The binder covers one face of the β-sheet, and an adjoining helical segment, of the iron donor protein CyaY from Acidobacteriota. This surface presents a tryptophan among small polar and aliphatic side chains, with a lysine to one side.

Target sequence: MIDEQEFRRAAEAALDRLKRHLIEREEEDDAGFEVEEQHGVLNVLFDEPPGKFVITPNTPVRQIWISALSTSFKLDWDAAASAFVLPRSGEKLVPLVDRLIQERQEG

Starting binder, a 117-residue nanobody (VHH): EVQLVESGGGLVQPGGSLTLSCAASGFPIRGNMMAWYRQAPGKKRELVAYIDDEDDIDYMKSVKGRFTISRDNAKNSVYLQMNSLRAEDTAVYYCAAFIIESGRHYWGQGTLVTVSS

Modelled complex:
Amino acid sequence: MIDEQEFRRAAEAALDRLKRHLIEREEEDDAGFEVEEQHGVLNVLFDEPPGKFVITPNTPVRQIWISALSTSFKLDWDAAASAFVLPRSGEKLVPLVDRLIQERQEG
Amino acid sequence: EVQLVESGGGLVQPGGSLTLSCAASGFPIRGNMMAWYRQAPGKKRELVAYIDDEDDIDYMKSVKGRFTISRDNAKNSVYLQMNSLRAEDTAVYYCAAFIIESGRHYWGQGTLVTVSS
Repeated sequence: MIDEQEFRRAAEAALDRLKRHLIEREEEDDAGFEVEEQHGVLNVLFDEPPGKFVITPNTPVRQIWISALSTSFKLDWDAAASAFVLPRSGEKLVPLVDRLIQERQEG
Repeated sequence: EVQLVESGGGLVQPGGSLTLSCAASGFPIRGNMMAWYRQAPGKKRELVAYIDDEDDIDYMKSVKGRFTISRDNAKNSVYLQMNSLRAEDTAVYYCAAFIIESGRHYWGQGTLVTVSS
């Protein structure tokens, strides 16, 4: 089990990479969302219809949680992949968020 | 404004039982993670039990089978039934919430449980 300090470092790095990725996407024409960060929580903000995704570390359970599409996604640290992944599929954080944004926009 | 108020702590003999209650206000507990932590003197605060946004429950190993977490969404309250109490269960118990919409943790002020002859 990843310890608390290791989790905090890994989650911070993962969320920073996700933020940078989403900012690059936000700058594209017709992105359809804005990215903000507050207190270690990333928000992906949509205008039409109004809504948001929330991506945040949940340190006590050693997971990154995503609130999106009226449900939650809980990613575990996979030491072999050096990444946070959905446990069943192995899908990593950045591809997952990209897919969720696409699903929301096709909606 | 988010508030969590614990109650039900007290002095109990080994082998006894207590029920802790946590009244939540400012947010619905339905759809959020609710948890109990404890902190004994000179020790780090530790996660005792939680019920997540999908009603999945887990316990720390030393309390599994003795403690039961539950929630009543209509009363916006969370409970910890503690049975077969031992001296090592002596601690201040804290109710906590992880509110998924904000991504933030919130804490109550705690209630003292003392297990002693």

Residues are numbered sequentially along each chain, not by an antibody scheme. All structures and changes in binding described here are computed predictions, not measurements.

In the starting design, binder residues Met33 (CDR1), Phe98 and Ile100 (CDR3) gather around target Trp65. The acidic CDR2 run of Asp52, Asp53 and Glu54 faces target Lys74, while binder Tyr37 and Tyr50 rest on target Pro60 and Val61, respectively. Each candidate is made from the best design so far and compared with it, and its mutations are carried forward only if it ranks higher.

The G103S change is predicted to hurt binding severely. Gly103, in CDR3, only grazes target Val41 and Thr56, and the serine variant cannot be placed reliably on the target. The loop may need a backbone conformation that favors glycine, or may lack room for a side chain.

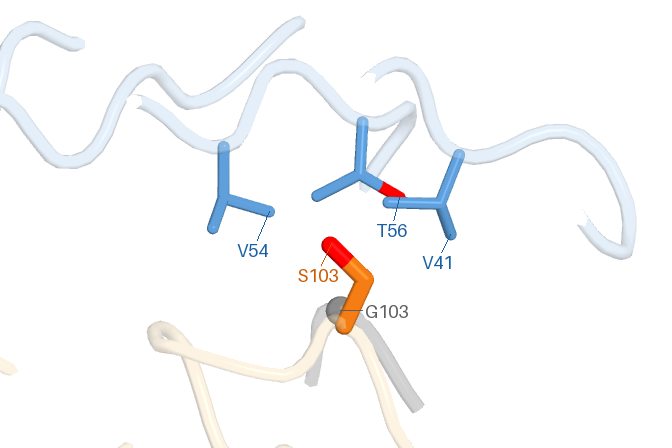
G103S near target Val41, Val54 and Thr56, laid onto the earlier pose, with the old residue gray, the new one orange and target residues blue. Each close-up shows one of several predicted models, with close polar atoms joined by dashes; a bond that most other predictions lack is treated as absent in the text.

The predicted affinity conferred by R104S trails that of the best design so far. Arg104 in CDR3 hydrogen-bonds to target His39. Serine is probably too short to span that distance, although the variant's position is too uncertain to confirm this.

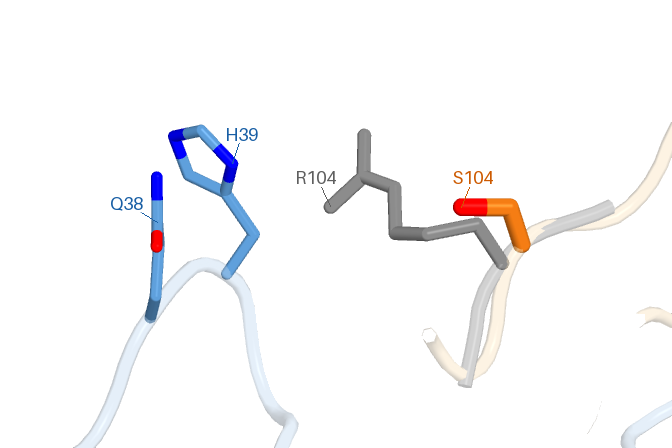
R104S with target Gln38 and His39.

For the F98Q+H105W variant, the modelled interface with the target is far weaker. Before mutation, CDR3 residue Phe98 lies against target Thr56, Asn58 and Trp65, while binder His105 hydrogen-bonds to target Asn58 and touches Pro60. No dependable complex emerges afterward. Lost aromatic packing, the bulk of tryptophan, or both could be responsible.

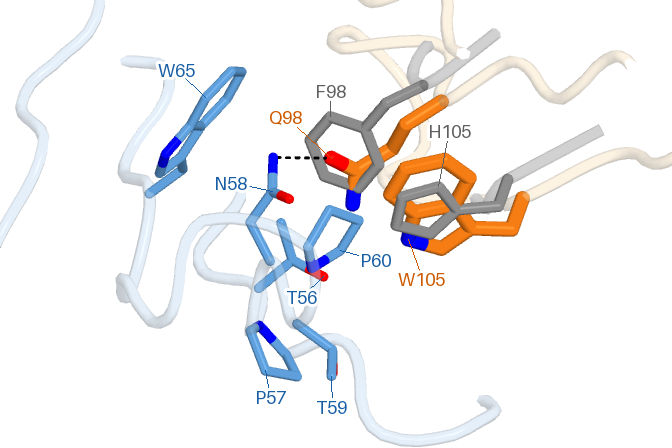
F98Q+H105W with target Thr56, Asn58, Pro60 and Trp65.

With M33F+H105E, the binder likely ranks alongside the best design so far in predicted binding. Phe33 keeps the methionine's contacts with target Val61 and Trp65 and adds Pro60. Glu105 exchanges the histidine's contacts for a salt bridge to target Arg8, and binder Asp52 gains one to target Lys74. Gains and losses may cancel, and neither mutation is kept.

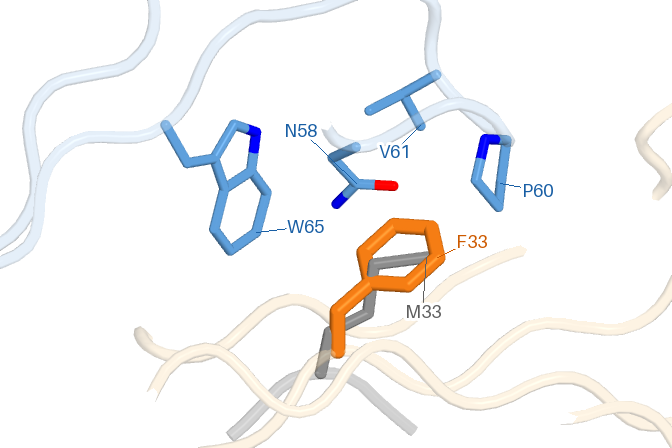
M33F with target Asn58, Pro60, Val61 and Trp65.

The F98P+E101G change greatly impairs predicted binding and leaves the binder's placement unresolved. It removes the aromatic ring from target Trp65, along with a CDR3 glutamate that only brushes target Lys52 and Val54. The ring seems the greater loss, but proline and glycine could also reshape the loop.

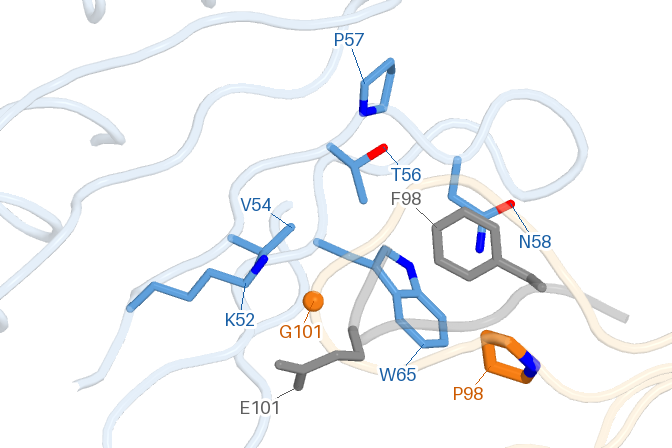
F98P+E101G with target Lys52, Val54, Thr56, Asn58 and Trp65.

The computed affinity conferred by I100V roughly equals that of the best design so far. Ile100 contacts target Trp65 and Ser67, whereas valine, one carbon smaller, reaches only Trp65. The serine contact appears to add little in this pose, and isoleucine stays.

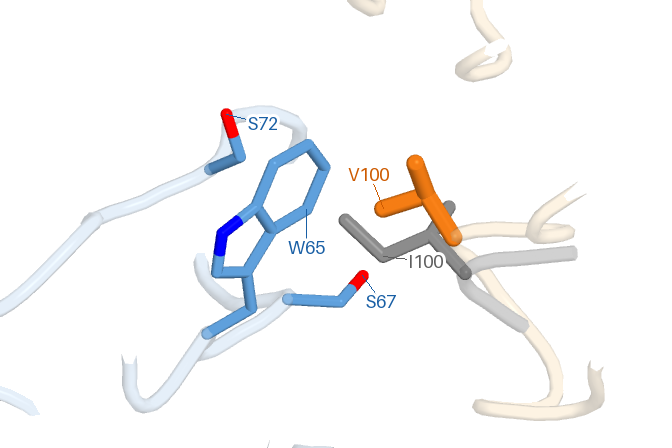
I100V with target Trp65, Ser67 and Ser72.

For the F98N variant, binding to the target is predicted to be far worse, with no well-defined complex. This single mutation isolates binder Phe98. A small polar amide presumably cannot replace the broad surface that the ring lays against target Thr56, Asn58 and Trp65.

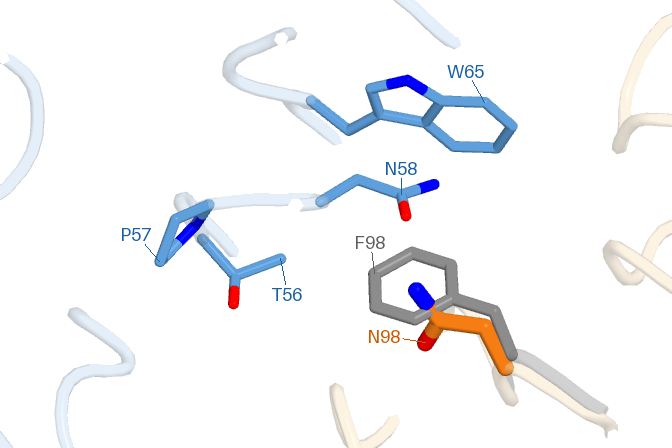
F98N laid onto the earlier pose, with target Thr56, Pro57, Asn58 and Trp65.

With I29V+D52Y, the binder is expected to rank far below the best design so far. Ile29 in CDR1 has no persistent target contact, while Asp52 sits against target Lys74. The variant finds no convincing orientation. A bulky, uncharged tyrosine may suit the lysine's surroundings poorly, though an effect of Val29 on loop shape cannot be excluded.

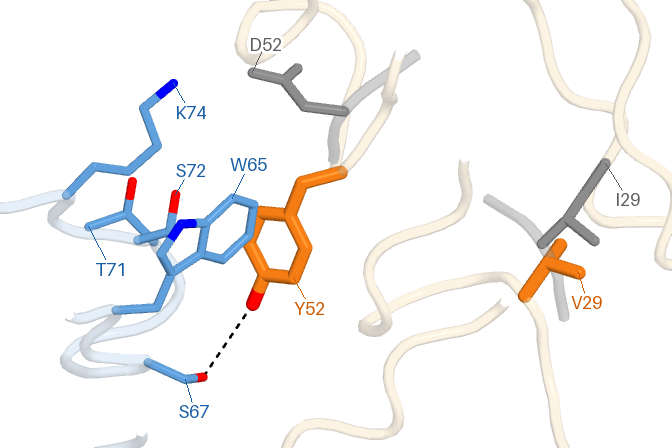
I29V+D52Y with target Trp65, Ser72 and Lys74.

The E101R change is about neutral for predicted binding and is not kept. Like the glutamate, Arg101 skims target Lys52 and Val54, and it also brushes Ser67, while binder His105 loses its hydrogen bond to target Asn58. Tolerance of a charge reversal suggests that position 101 is peripheral.

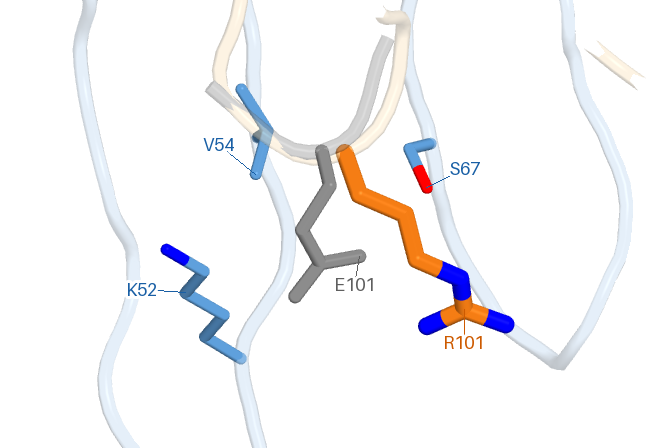
E101R with target Lys52, Val54 and Ser67.

The predicted affinity conferred by M33L+D53E far exceeds that of the best design so far, and both mutations are carried forward. The binder shifts on the target. Leu33 keeps the methionine's contact with target Trp65 but leaves Val61. Where Asp53 hydrogen-bonds to target Ser72 and pairs with Lys74, the longer Glu53 lies along target Thr71 and Ser72, hydrogen-bonding to both and to the Ser72 backbone.

Elsewhere, binder Asp52 forms a salt bridge to target Lys74 as binder Glu54 loses its own. Binder Tyr50 moves from target Val61 to Lys74, framework Tyr37 gains a hydrogen bond to target Asn58, and binder Phe98 leaves target Thr56. Glutamate's reach and leucine's compact shape may together allow a closer fit, but this candidate cannot separate their effects.

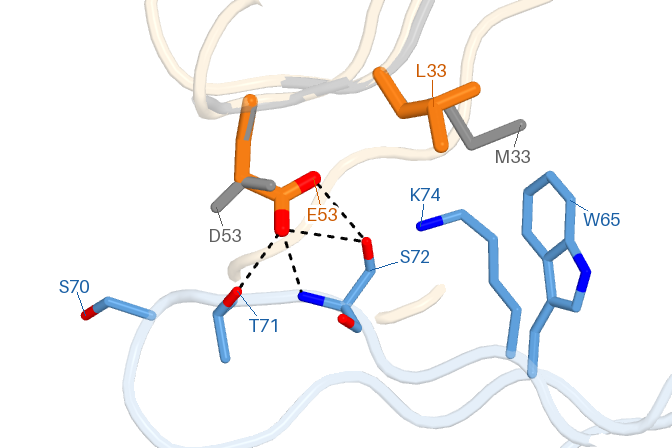
M33L+D53E with target Trp65, Thr71, Ser72 and Lys74, the old binder laid onto the new pose.

For the D52Q+E54D variant, the computed interface is much weaker. Neutral Gln52 replaces the salt bridge to target Lys74 with glancing contacts to Gln63, Trp65 and Lys74, and Asp54 loses the glutamate's faint contact with target Thr71. Binder Tyr50 and Glu53 also lose their packing. The missing charge at position 52 is a plausible cause, although it is not tested alone.

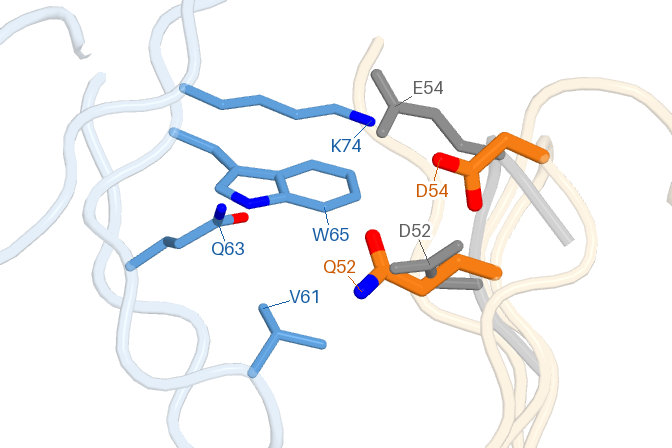
D52Q+E54D with target Gln63, Trp65 and Lys74, the old binder laid onto the new pose.

With I100H+H105V, the binder likely falls far below the best design so far in predicted affinity. In the shifted pose, Ile100 makes a backbone hydrogen bond to target Ser67 and nestles against Ser70, Thr71 and Ser72, while His105 rests on target Trp65. The variant has no trustworthy bound arrangement, perhaps because histidine fits the isoleucine's site poorly or valine cannot reach the tryptophan.

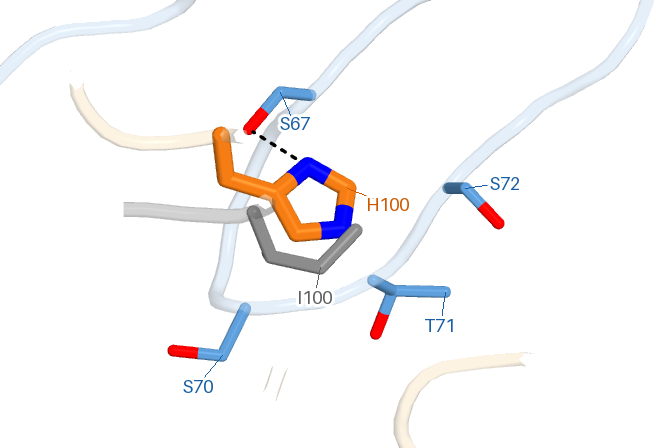
I100H with target Ser67, Ser70, Thr71 and Ser72.

The E53D+H105E change sharply reduces predicted binding. Asp53 gives up target Thr71, keeps a hydrogen bond to Ser72, touches Trp65 and pairs with Lys74. Glu105 leaves target Trp65 for Pro60 and a salt bridge to Arg8. The pose moves, returning binder Leu33 and Tyr50 to target Val61 and breaking the bond from binder Tyr37 to target Asn58. This resembles the starting arrangement, and the new salt bridges apparently do not compensate.

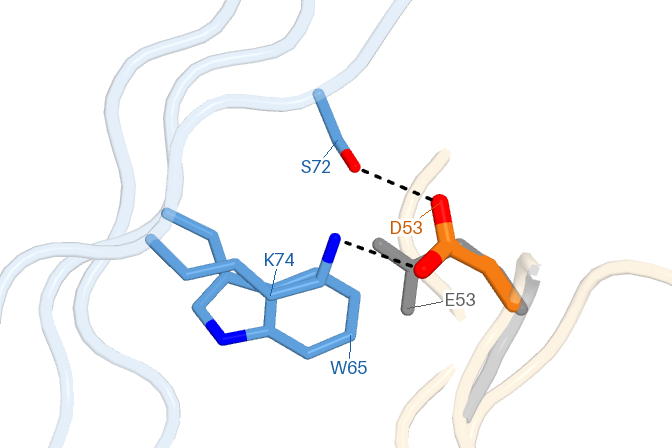
E53D with target Trp65, Ser72 and Lys74, the old binder laid onto the new pose.

The modelled affinity conferred by H105T falls far short of that of the best design so far, and no clear binding mode remains. This mutation isolates binder His105, whose flat ring lies on target Trp65. Short, branched threonine probably cannot cover the indole in the same way.

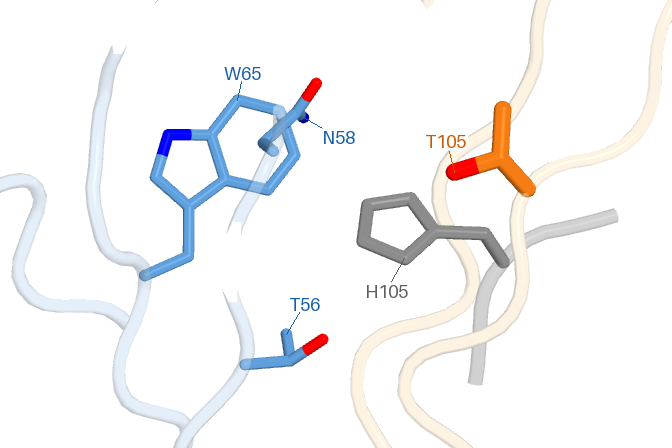
H105T with target Thr56, Asn58 and Trp65.

For the L33M variant, predicted binding is far worse. Restoring methionine in place of the leucine on target Trp65 leaves the complex ill-defined, even with binder Glu53 present. D53E alone therefore does not account for the earlier gain. Leucine's branched, less flexible side chain may be needed to seat the shifted pose.

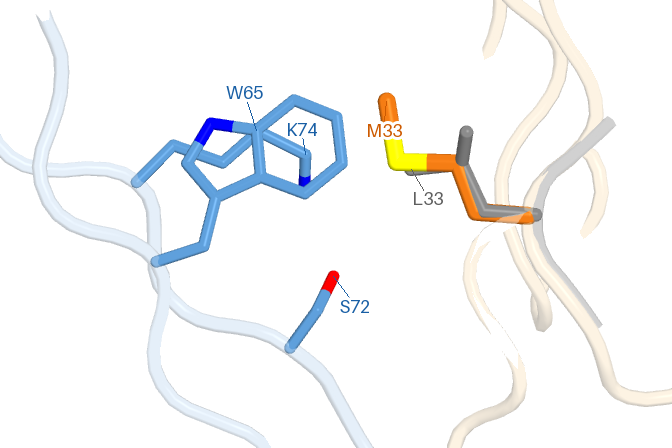
L33M with target Trp65, Ser72 and Lys74.

With D52Q+F98P, the binder is predicted to rank far below the best design so far and cannot be positioned with confidence. The mutations remove both the charge that pairs with target Lys74 and the ring that now contacts target Trp65, Ser67 and Ser72. Either loss might be enough.

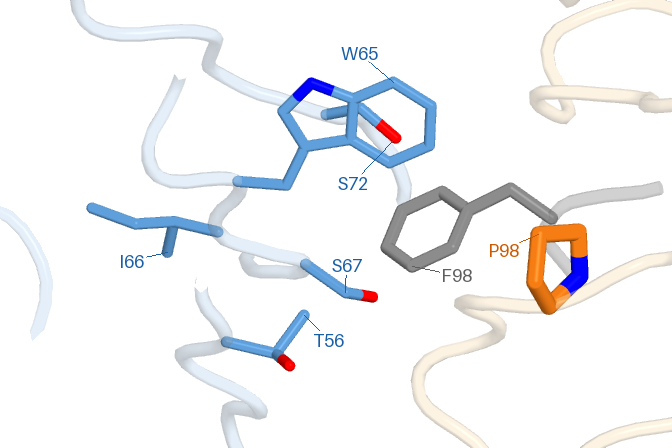
F98P with target Trp65, Ile66, Ser67 and Ser72.

The E54R change helps predicted binding and is carried forward. Glu54 in CDR2 scarcely reaches target Thr71, whereas Arg54 hydrogen-bonds to the backbone of target Ser72, and binder Phe98 gains contact with target Ile66. The arginine lies near the like charge of target Lys74, a cost that the new contacts seem to outweigh. It may also ease repulsion within an otherwise acidic loop.

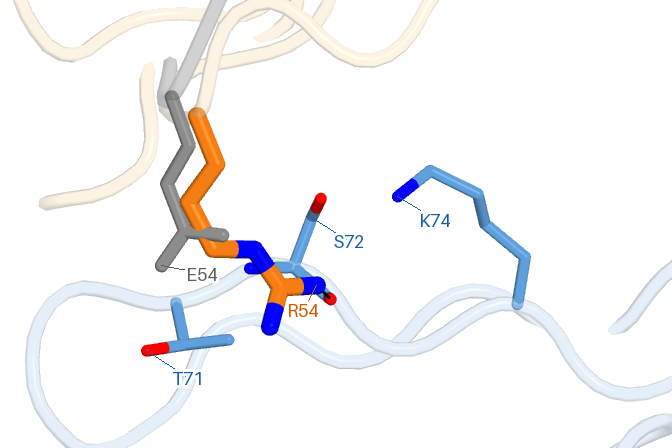
E54R with target Thr71, Ser72 and Lys74.

The expected affinity conferred by E53D+R54E lags far behind that of the best design so far, with no reliable placement. Both mutated binder residues previously hydrogen-bond to the backbone of target Ser72. This candidate differs from the well-placed M33L+D53E design only by aspartate at position 53, which suggests that glutamate's extra methylene matters and that Leu33 alone is insufficient.

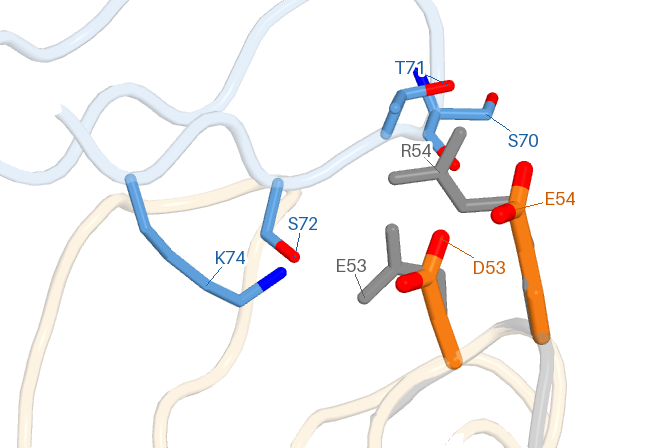
E53D+R54E laid onto the earlier pose, with target Ser70, Thr71, Ser72 and Lys74.

For the E53N+H105E variant, the predicted interface is far weaker and its geometry uncertain. Asparagine lacks the length and charge of the glutamate that engages target Thr71 and Ser72, and Glu105 removes the ring lying on target Trp65. Both may contribute.

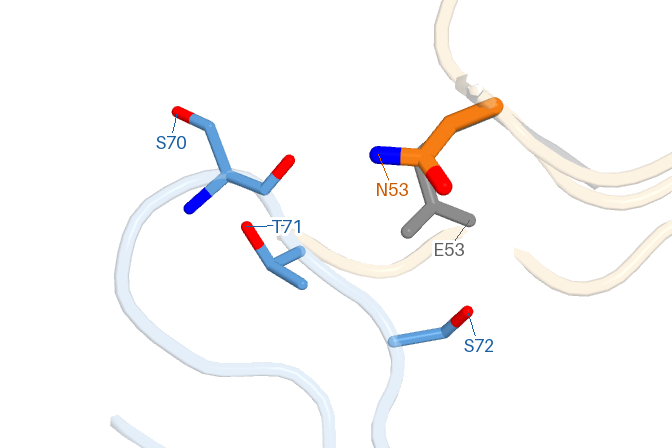
E53N laid onto the earlier pose, with target Ser70, Thr71 and Ser72.

The best design overall is M33L+D53E+E54R, which has a confidently modelled interface and is predicted to bind far better than the starting design.

Final sequence: EVQLVESGGGLVQPGGSLTLSCAASGFPIRGNLMAWYRQAPGKKRELVAYIDERDDIDYMKSVKGRFTISRDNAKNSVYLQMNSLRAEDTAVYYCAAFIIESGRHYWGQGTLVTVSS

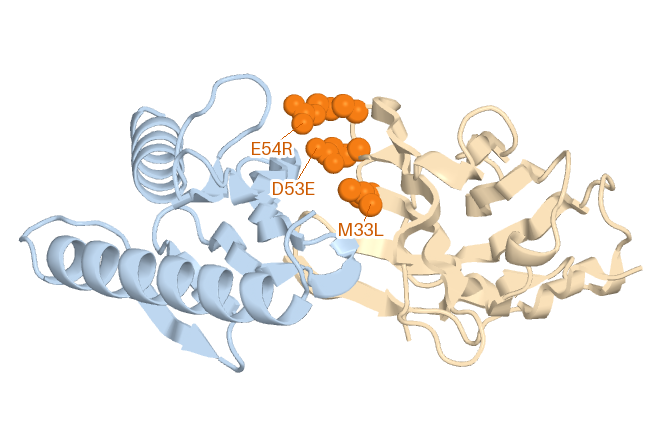
The whole final complex, with the target pale blue, the binder pale orange and binder Leu33, Glu53 and Arg54 as orange spheres.

The predictions favor a binder that surrounds target Trp65 with leucine at position 33, an aromatic ring at 98 and histidine at 105, while binder Ile100 fits against target Ser67 and Ser70 to Ser72. In CDR2 they favor aspartate at 52 to pair with target Lys74, glutamate at 53 to reach target Thr71 and Ser72, and a long hydrogen-bond donor, arginine, at 54. Leu33 and Glu53 appear to work as a pair. Contacts not probed by mutation complete the site: binder Tyr37 with target Asn58 and Pro60, binder Lys44 with target Glu4, binder Leu47 with target Val61, and binder Tyr50 with target Lys74.

The predictions disfavor polar amides or proline at binder position 98 and, in the shifted pose, methionine at 33, shorter side chains at 53 and loss of the ring at 105. Every candidate that replaces Asp52 fares poorly, though each carries a second mutation. Serine at 103 or 104, tested only in the starting pose, is also unfavorable. Overall, close packing on target Trp65 and hydrogen bonds around target Ser72 appear to count for more than additional salt bridges.